# Editing a minibinder against an Activator of Hsp90 ATPase homologue domain

The target is the Activator of Hsp90 ATPase homologue 1/2-like C-terminal domain-containing protein from unclassified Limnohabitans.

Target sequence: MATHPKSNVIAINRIYDAPLQAVWEAWATPEQISQWWGPRGFTLTVHDRDLRSGGHWHYTMHGPDGTDYENTTQYLDVVPMERLVYDHGGHKDRPPLFRVTVQFNELQGLTEMTMEMAFASAEIAHEMKGHIRQAGGETTWDRLGEFLVKKTTGQDIF

Starting binder: QDEEDFEDLYSREEVRRIREFLRKMRPNLPFIRSYSEFRATFDNIMADVMEEIEKEDPELVEDLRDIFQELEVQLFFFFGRPPQ

Computed backbone of the complex, before any changes:
């Protein structure tokens, strides 16, 4: 089943019924990403975002009970309509928790989005795979799909 | 790209503690029905784990607390159920 039993990488694949440009814009446009990023019930405050290779994204996620979660993302590679590579978590004095590579491909009017999450070790990735399987869903990526439906069916999305 | 880009990013002891924390969280996930229950479970397990770390590896306390809080968000990223 698994192609890399000791891999430190978790791979996620989704196909969205939306043109490639619409999916890219959902990630790249601050007003759009704020509408779907994060688990259901969470909201987002963007403090600063510089979407370019060598840029960053600093934001706070607000949990449903008012708990705030500060997040820092370092953008390593930003290729419009093709690829994003970023480090998630960590601080100036501590390494990031994982690195994500997101790739976008056109499939006959649909968009394939692949995500590879590389963790600091295979042991951590193994435990996270277990959590993902037990969670039963990938709510953020479902929220993206719902957003794209509204966007591509002529609903106002701002 | 290299699967080993992040190899040695965390010390062996940090990796062990992170793995132990995640292994303690995992059996509870199927029984959590709300964000409030998740928070309570997370806080209880974190308190137990941090108590051990304070005794055995006090120099790791602050970094691991931050890492566990970052993991809390990621568990909800994947766990993903709205609160009741």
């Amino acid at each position: 089943m698994a192609t890399h039993p000791k891999s430190n990488v978790i791979a996620i694949n989704r196909i969205y019924d939306a043109p490639l440009q619409a999916v890219w814009e959902a990630w790249a446009t601050p007003e759009q990403i704020s509408q779907w990023w994060g688990p259901r019930g969470f909201t987002l405050t963007v403090h600063d975002r510089d979407l370019r290779s060598g840029g960053h994204w600093h934001y706070t996620m607000h949990g449903p009970d008012g708990t705030d979660y500060e997040n820092t993302t370092q953008y390593l590679d930003v290729v419009p309509m093709e690829r994003l590579v970023y480090d998630h978590g960590g601080h100036k004095d501590r390494p990031p928790l994982f690195r994500v590579t997101v790739q976008f491909n056109e499939l006959q009017g649909l968009t394939e989005m692949t995500m590879e999450m590389a963790f600091a070790s295979a042991e951590i990735a193994h435990e996270m795979k277990g959590h993902i399987r037990q969670a039963g869903g990938e709510t953020t990526w479902d929220r993206l799909g719902e957003f794209l439906v509204k966007k591509t069916t002529g609903q106002d999305i701002f | 790209q290299d699967e080993e880009d992040f190899e040695d990013l965390y010390s062996r002891e940090e990796v062990r503690r992170i793995r132990e924390f995640l292994r303690k969280m995992r059996p509870n996930l199927p029984f959590i029905r709300s964000y409030s229950e998740f928070r309570a479970t997370f806080d209880n397990i974190m308190a137990d784990v941090m108590e051990e770390i304070e005794k055995e590896d006090p120099e790791l306390v602050e970094d691991l607390r931050d890492i566990f809080q970052e993991l809390e968000v990621q568990l909800f990223f994947f766990f993903g159920r709205p609160p009741q």

All structures and binding outcomes here are computed predictions, not measurements.

## Trial 1: F6R and Y10E

Problem: Binder Phe6 rests against target Pro96, Phe98 and Phe119, while binder Tyr10 hydrogen-bonds to the backbone of target Pro95. Can these loop positions take charges?

Solution: The pair is predicted to be severely damaging. No reliable binding pose emerges, perhaps because charges suit this largely nonpolar patch poorly. The starting binder remains the parent sequence until a trial beats it.

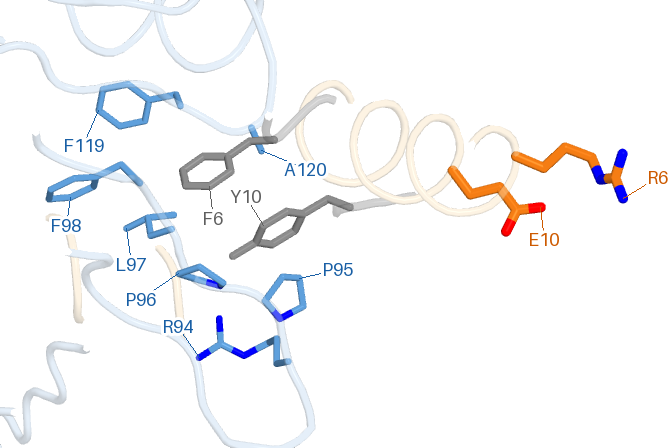
F6R and Y10E overlaid on the parent pose near target Pro95 and Phe98, with old side chains gray, new ones orange and target residues blue. The close-ups each come from a single predicted structure, whose polar contacts are dashed; the text follows the consensus of the predictions, so the two can differ.

## Trial 2: R26S and Q74L

Problem: Binder Arg26 lies along target Gly130, His131 and Gln134, and binder Gln74 hydrogen-bonds to target His88 beside Phe98. What do serine and leucine do here?

Solution: The result is predicted to be neutral. Leu74 reaches the target's hydrophobic Phe98, Phe119 and Met128, while Ser26 makes only glancing contact. A gain and a loss may cancel.

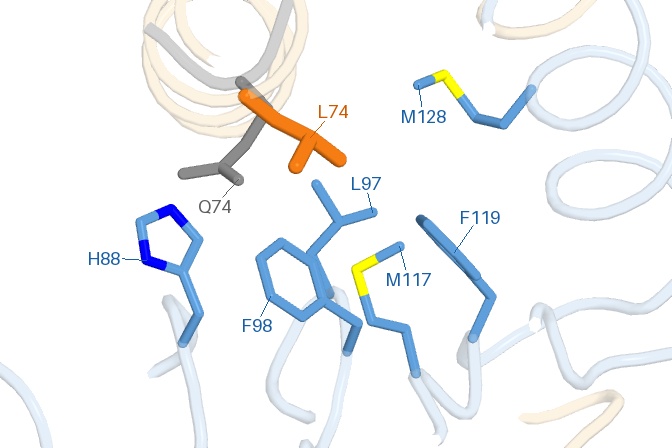
Q74L with target His88, Phe98, Phe119 and Met128.

## Trial 3: F6K and G80Q

Problem: Binder Phe6 covers the target's Phe98 patch, and binder Gly80 grazes target Thr139. How do longer polar side chains fare?

Solution: They are expected to reduce affinity. Gln80 gains a hydrogen bond to target Asp142, but Lys6 finds no stable partner. The lost aromatic packing probably outweighs the gain.

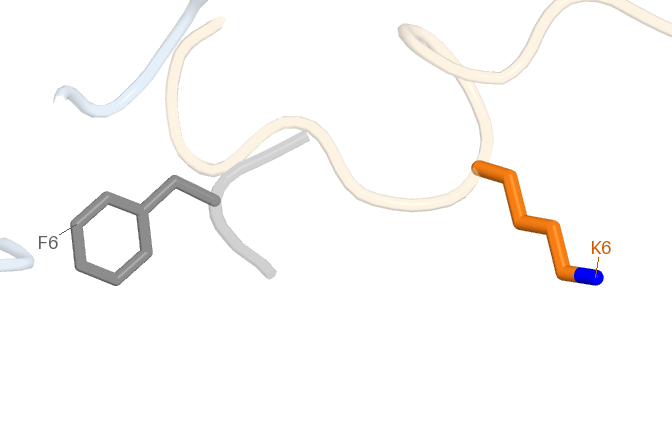
F6K, with the old binder overlaid on the new pose and no target residue near enough to draw.

## Trial 4: I18F and E72L

Problem: Binder Ile18 touches target Ile124, and binder Glu72 hydrogen-bonds to target Tyr69. Does more hydrophobic surface help?

Solution: This variant comes out far behind in the prediction. Both new residues keep their neighbors, but leucine cannot accept Tyr69's hydrogen bond. That loss or phenylalanine's bulk could be responsible.

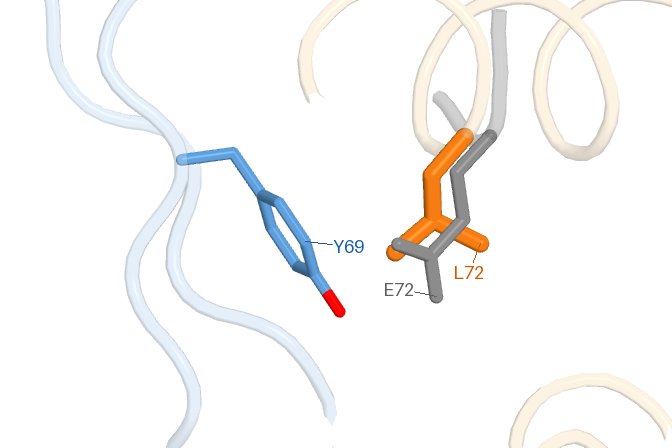
E72L beside target Tyr69.

## Trial 5: Y10N and F76W

Problem: Binder Tyr10 contacts target Pro95 and Ala120, and binder Phe76 meets target Pro39 and Phe42. What if one shrinks and the other grows?

Solution: The combination is predicted to be strongly deleterious. Trp76 keeps the same partners, whereas Asn10 retains only Ala120, apparently too short to bond with Pro95.

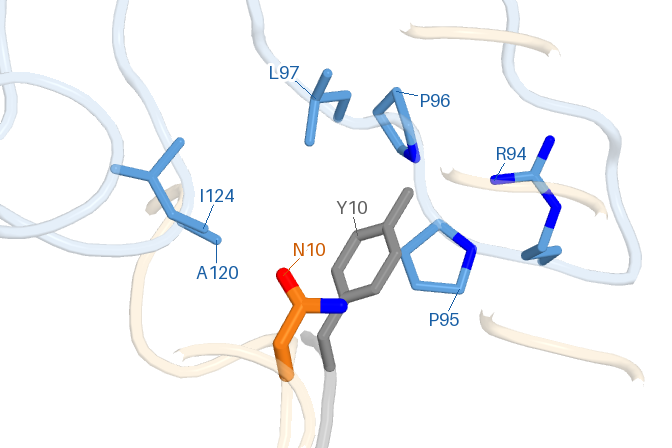
Y10N with target Pro95 and Ala120.

## Trial 6: E7Y and I18L

Problem: Binder Glu7 brushes target Ala120, and binder Ile18 sits against target Ile124. What follows from adding a ring and reshaping a branch?

Solution: The edits are expected to reduce affinity. Tyr7 hydrogen-bonds to target Asn8 and Leu18 keeps Ile124, but binder Tyr10 loses its bond to target Pro95, suggesting that the loop shifts unfavorably.

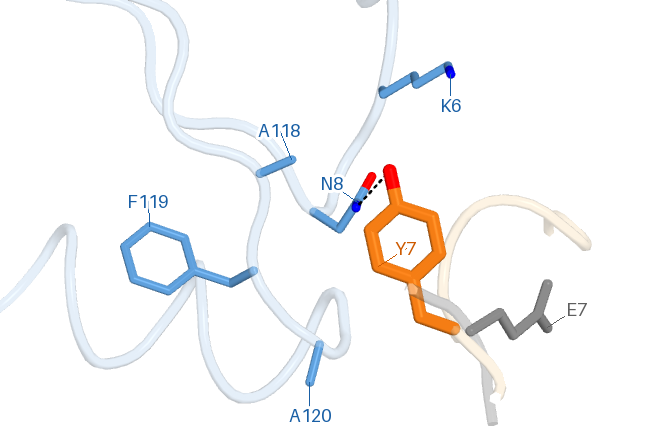
E7Y near target Asn8 and Ala120.

## Trial 7: Y10E and R26A

Problem: Binder Tyr10 holds the target's Pro95 backbone, and binder Arg26 flanks target His131. Can glutamate and alanine stand in?

Solution: The prediction puts this variant far behind, without a dependable pose. Since Arg26 was shortened in the neutral trial 2, Y10E is the likelier cause.

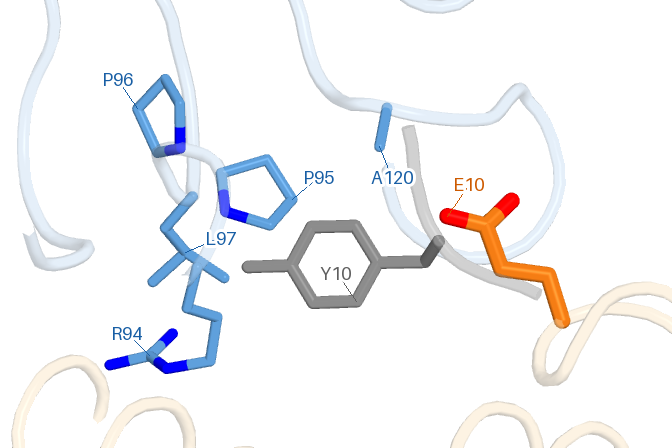
Y10E overlaid on the parent pose near target Pro95 and Ala120.

## Trial 8: Y10E and F79L

Problem: Binder Tyr10 lies against target Pro95, and binder Phe79 against target Ala135. Are their rings needed?

Solution: Replacing both is expected to reduce affinity sharply. Leu79 still meets Ala135, but Glu10 has no lasting contact, and binder Phe6 leaves target Phe98 and Phe119. Tyr10 may steady the whole loop.

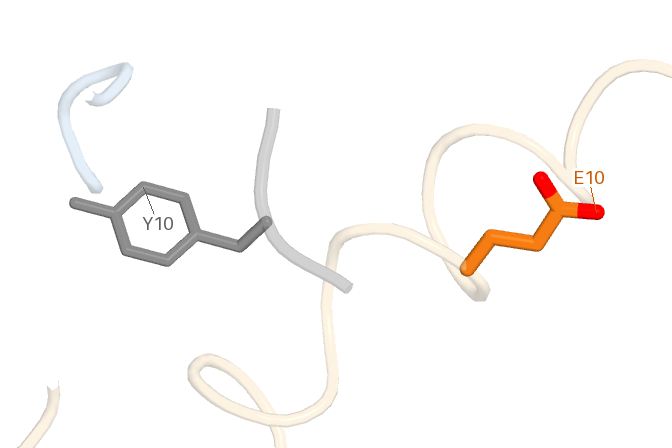
Y10E, with the old binder overlaid on the new pose and no target residue within drawing range.

## Trial 9: R23K and I67M

Problem: Binder Arg23 forms a salt bridge with target Glu127, and binder Ile67 touches target Arg94. How do conservative swaps behave?

Solution: They are predicted to be deleterious. Met67 keeps its partner, but Lys23 drops the salt bridge, as does binder Arg19. Binder Arg26 pairs with Glu127 instead, apparently without making up the difference.

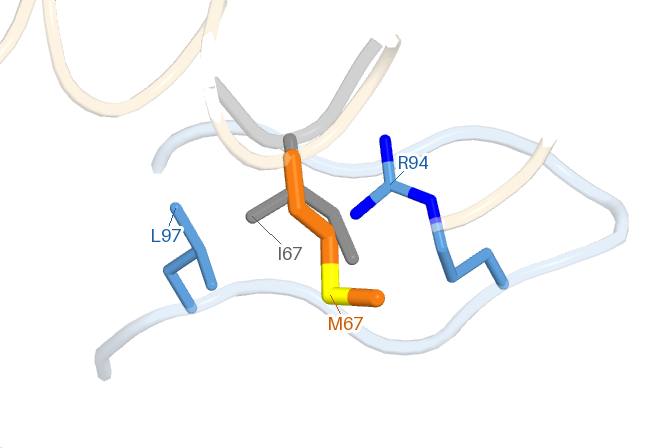
I67M with target Arg94 and Leu97.

## Trial 10: R23Y and Y35I

Problem: Binder Arg23 pairs with target Glu127, while binder Tyr35 contacts target Phe42, Pro64 and Asp65 and hydrogen-bonds to Tyr69. What happens with tyrosine and isoleucine, respectively?

Solution: The pair is predicted to be highly damaging, and its pose is uncertain. Removing a charge and a hydrogen-bonding ring plausibly weakens separate attachment points.

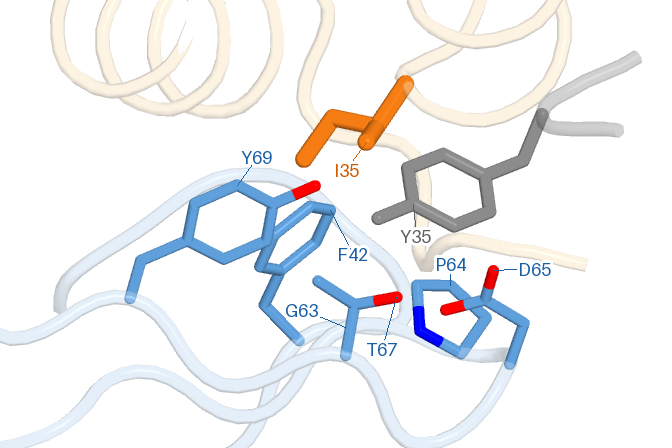
Y35I overlaid on the parent pose near target Phe42, Pro64 and Tyr69.

## Trial 11: R23F and P83V

Problem: Binder Arg23 offsets the charge of target Glu127, and binder Pro83 rests on target Pro64. Do phenylalanine and valine fit?

Solution: The variant comes out behind in the prediction. Phe23 hardly reaches Glu127, and Val83 only skims target Arg40, Gly41 and Phe42. Either lost contact could matter.

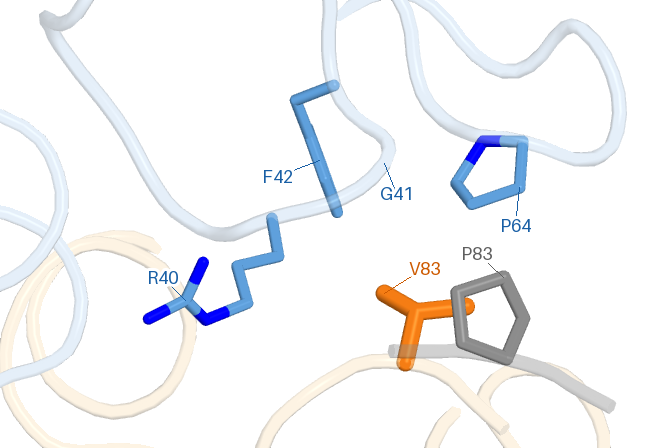
P83V with target Arg40, Phe42 and Pro64.

## Trial 12: F6Y and V15I

Problem: Binder Phe6 spans target Pro96 and Phe98, and binder Val15 touches target Ser121 and Glu123. Is there room for slightly larger residues?

Solution: These edits are expected to reduce affinity. Tyr6 loses Pro96, and Ile15 trades Glu123 for target Ile124. The fit may be tight, though these modest changes do not clearly explain the result.

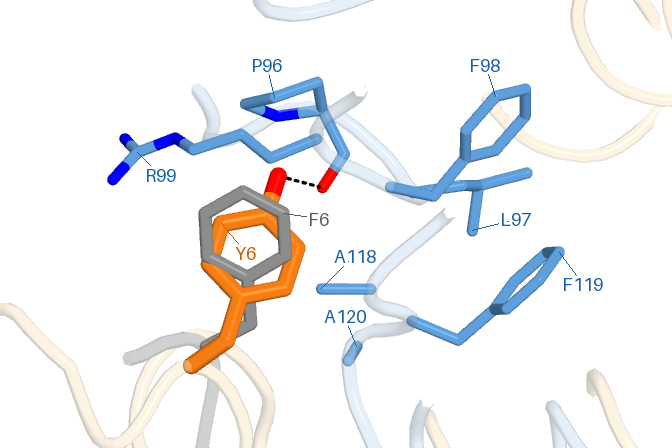
F6Y with target Pro96, Phe98 and Phe119.

## Trial 13: R26S and F77K

Problem: Binder Arg26 borders target Gln134, and binder Phe77 nestles against target Trp37, Gly38, Thr140 and Trp141. Can polar residues serve instead?

Solution: The change is predicted to be deleterious. Ser26 hydrogen-bonds to Gln134, and Lys77 bonds through its backbone to target Thr139 but abandons both tryptophans. That aromatic pocket probably prefers a ring.

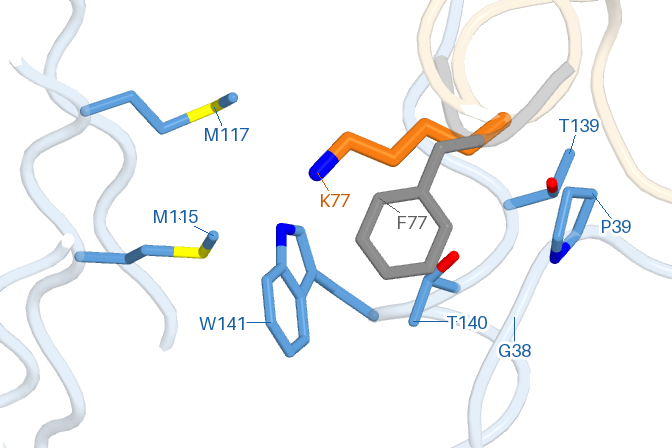
F77K with target Gly38, Thr139 and Trp141.

## Trial 14: D63W and F78T

Problem: Binder Asp63 touches target Arg94, and binder Phe78 reaches target Ile12, Met117, Met128 and Ile132. What does redistributing the bulk do?

Solution: It is predicted to be tolerated, with no clear gain, so the parent sequence stays. Trp63 lies against Arg94, while Thr78 gives up the hydrophobic cluster. The contacts do not explain why this costs so little.

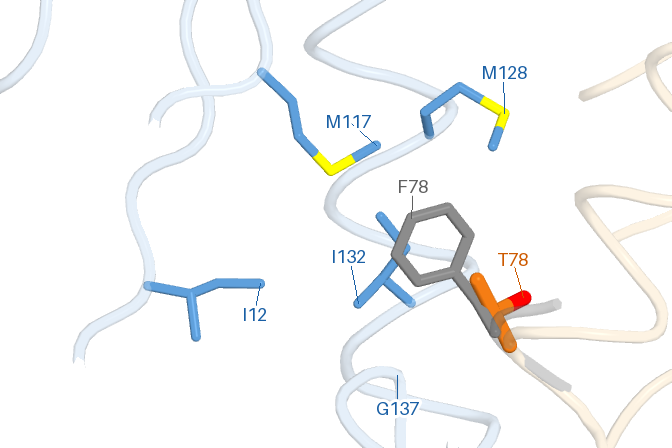
F78T with target Ile12, Met117, Met128 and Ile132.

## Trial 15: Y10D and R26K

Problem: Binder Tyr10 bonds to target Pro95, and binder Arg26 runs past target Gly130, His131 and Gln134. How do aspartate and lysine compare?

Solution: They fall far behind in the prediction. Lys26 keeps only Gly130, and Asp10 makes no consistent contact. As with glutamate, an acid seems ill suited to backbone carbonyls and nonpolar surface.

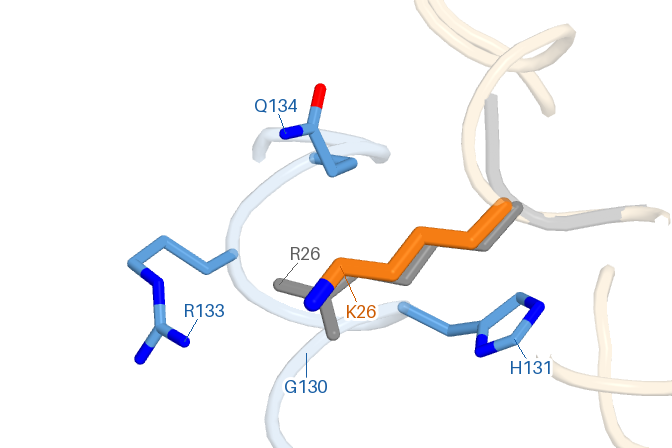
R26K with target Gly130, His131 and Gln134.

## Trial 16: Y10R and Y35W

Problem: Binder Tyr10 and Tyr35 hydrogen-bond to target Pro95 and Tyr69, respectively. Can other large donors take over?

Solution: The substitutions are expected to reduce affinity. Arg10 preserves the Pro95 bond, while Trp35 bonds to target Asp65 instead of Tyr69. Arginine's reach may explain why the loss is milder than with other position 10 replacements.

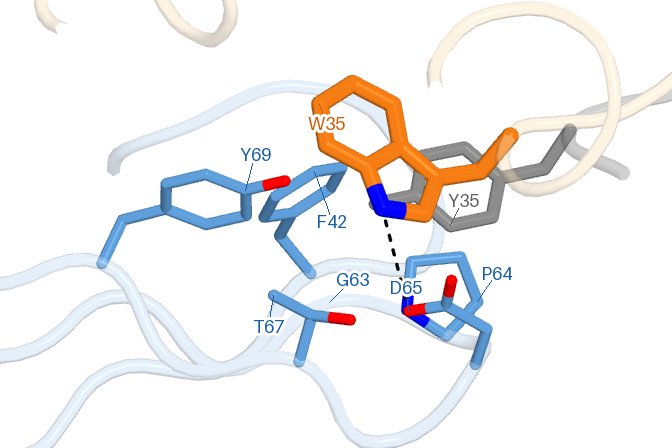
Y35W with target Phe42, Asp65 and Tyr69.

## Trial 17: Q74L and F76L

Problem: Binder Gln74 bonds to target His88 beside Phe98, and binder Phe76 contacts target Pro39 and Phe42. What does leucine do at both sites?

Solution: The pair is predicted to be beneficial and is carried into the parent sequence. Leu74 meets target Phe98, Phe119 and Met128, and Leu76 adds Tyr69 to its partners. Better hydrophobic packing is a likely reason, though neither edit was tried alone.

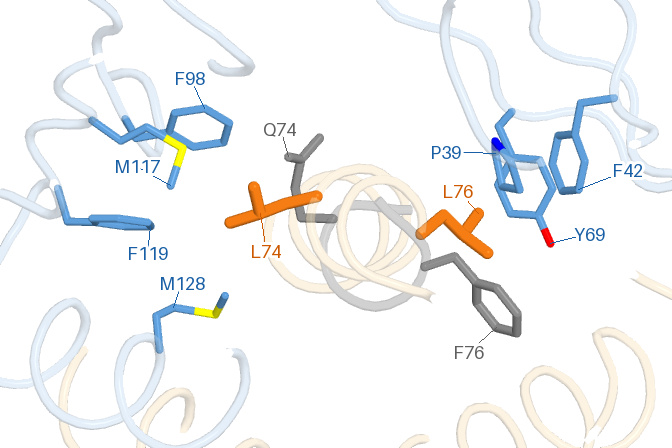
Q74L and F76L with target Phe42, Tyr69, Phe98 and Met128.

## Trial 18: R19V and G80N

Problem: In the updated parent sequence, binder Arg19 forms a salt bridge with target Glu127, and binder Gly80 makes a backbone hydrogen bond with target Glu138. How do valine and asparagine fare?

Solution: They are expected to enhance affinity, and both are kept. Val19 gives up the bridge but gains target Ile124. Asn80 retains the Glu138 bond and adds one to the backbone of target Arg40, possibly securing the binder's tail. Either edit may drive the gain.

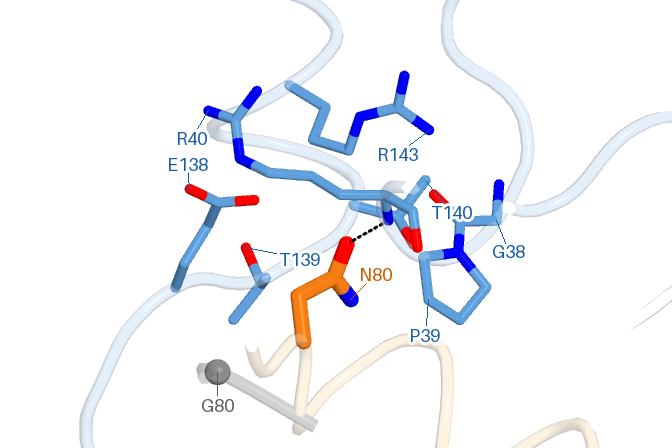
G80N with target Arg40, Glu138 and Thr139.

## What the target wants

The best design carries R19V, Q74L, F76L and G80N, and comes out far ahead of the starting binder in the prediction.

Final binder: QDEEDFEDLYSREEVRRIVEFLRKMRPNLPFIRSYSEFRATFDNIMADVMEEIEKEDPELVEDLRDIFQELEVLLLFFFNRPPQ

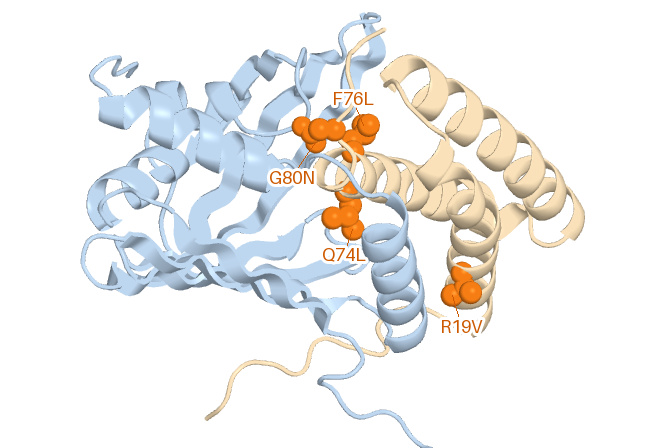
The final complex, with the target pale blue, the binder pale orange and the changed side chains as orange spheres.

The predictions favor keeping binder Phe6 against the target's Phe98 patch and binder Tyr10 against its Pro95 backbone. On the binder's third helix, they favor leucines at 74 and 76, an aromatic ring at 77 beside the target's tryptophans, and Glu72 as a partner for target Tyr69. Elsewhere on the binder, Arg23 supplies charge for target Glu127, Tyr35 combines packing with hydrogen bonding, Val19 meets target Ile124, and Asn80 bonds to target backbone.

Because edits came in pairs, individual preferences remain inferences. The predictions most consistently disfavor acidic or short polar residues at binder position 10, and also argue against charges at 6 and 77 and against replacing Arg23 or Tyr35.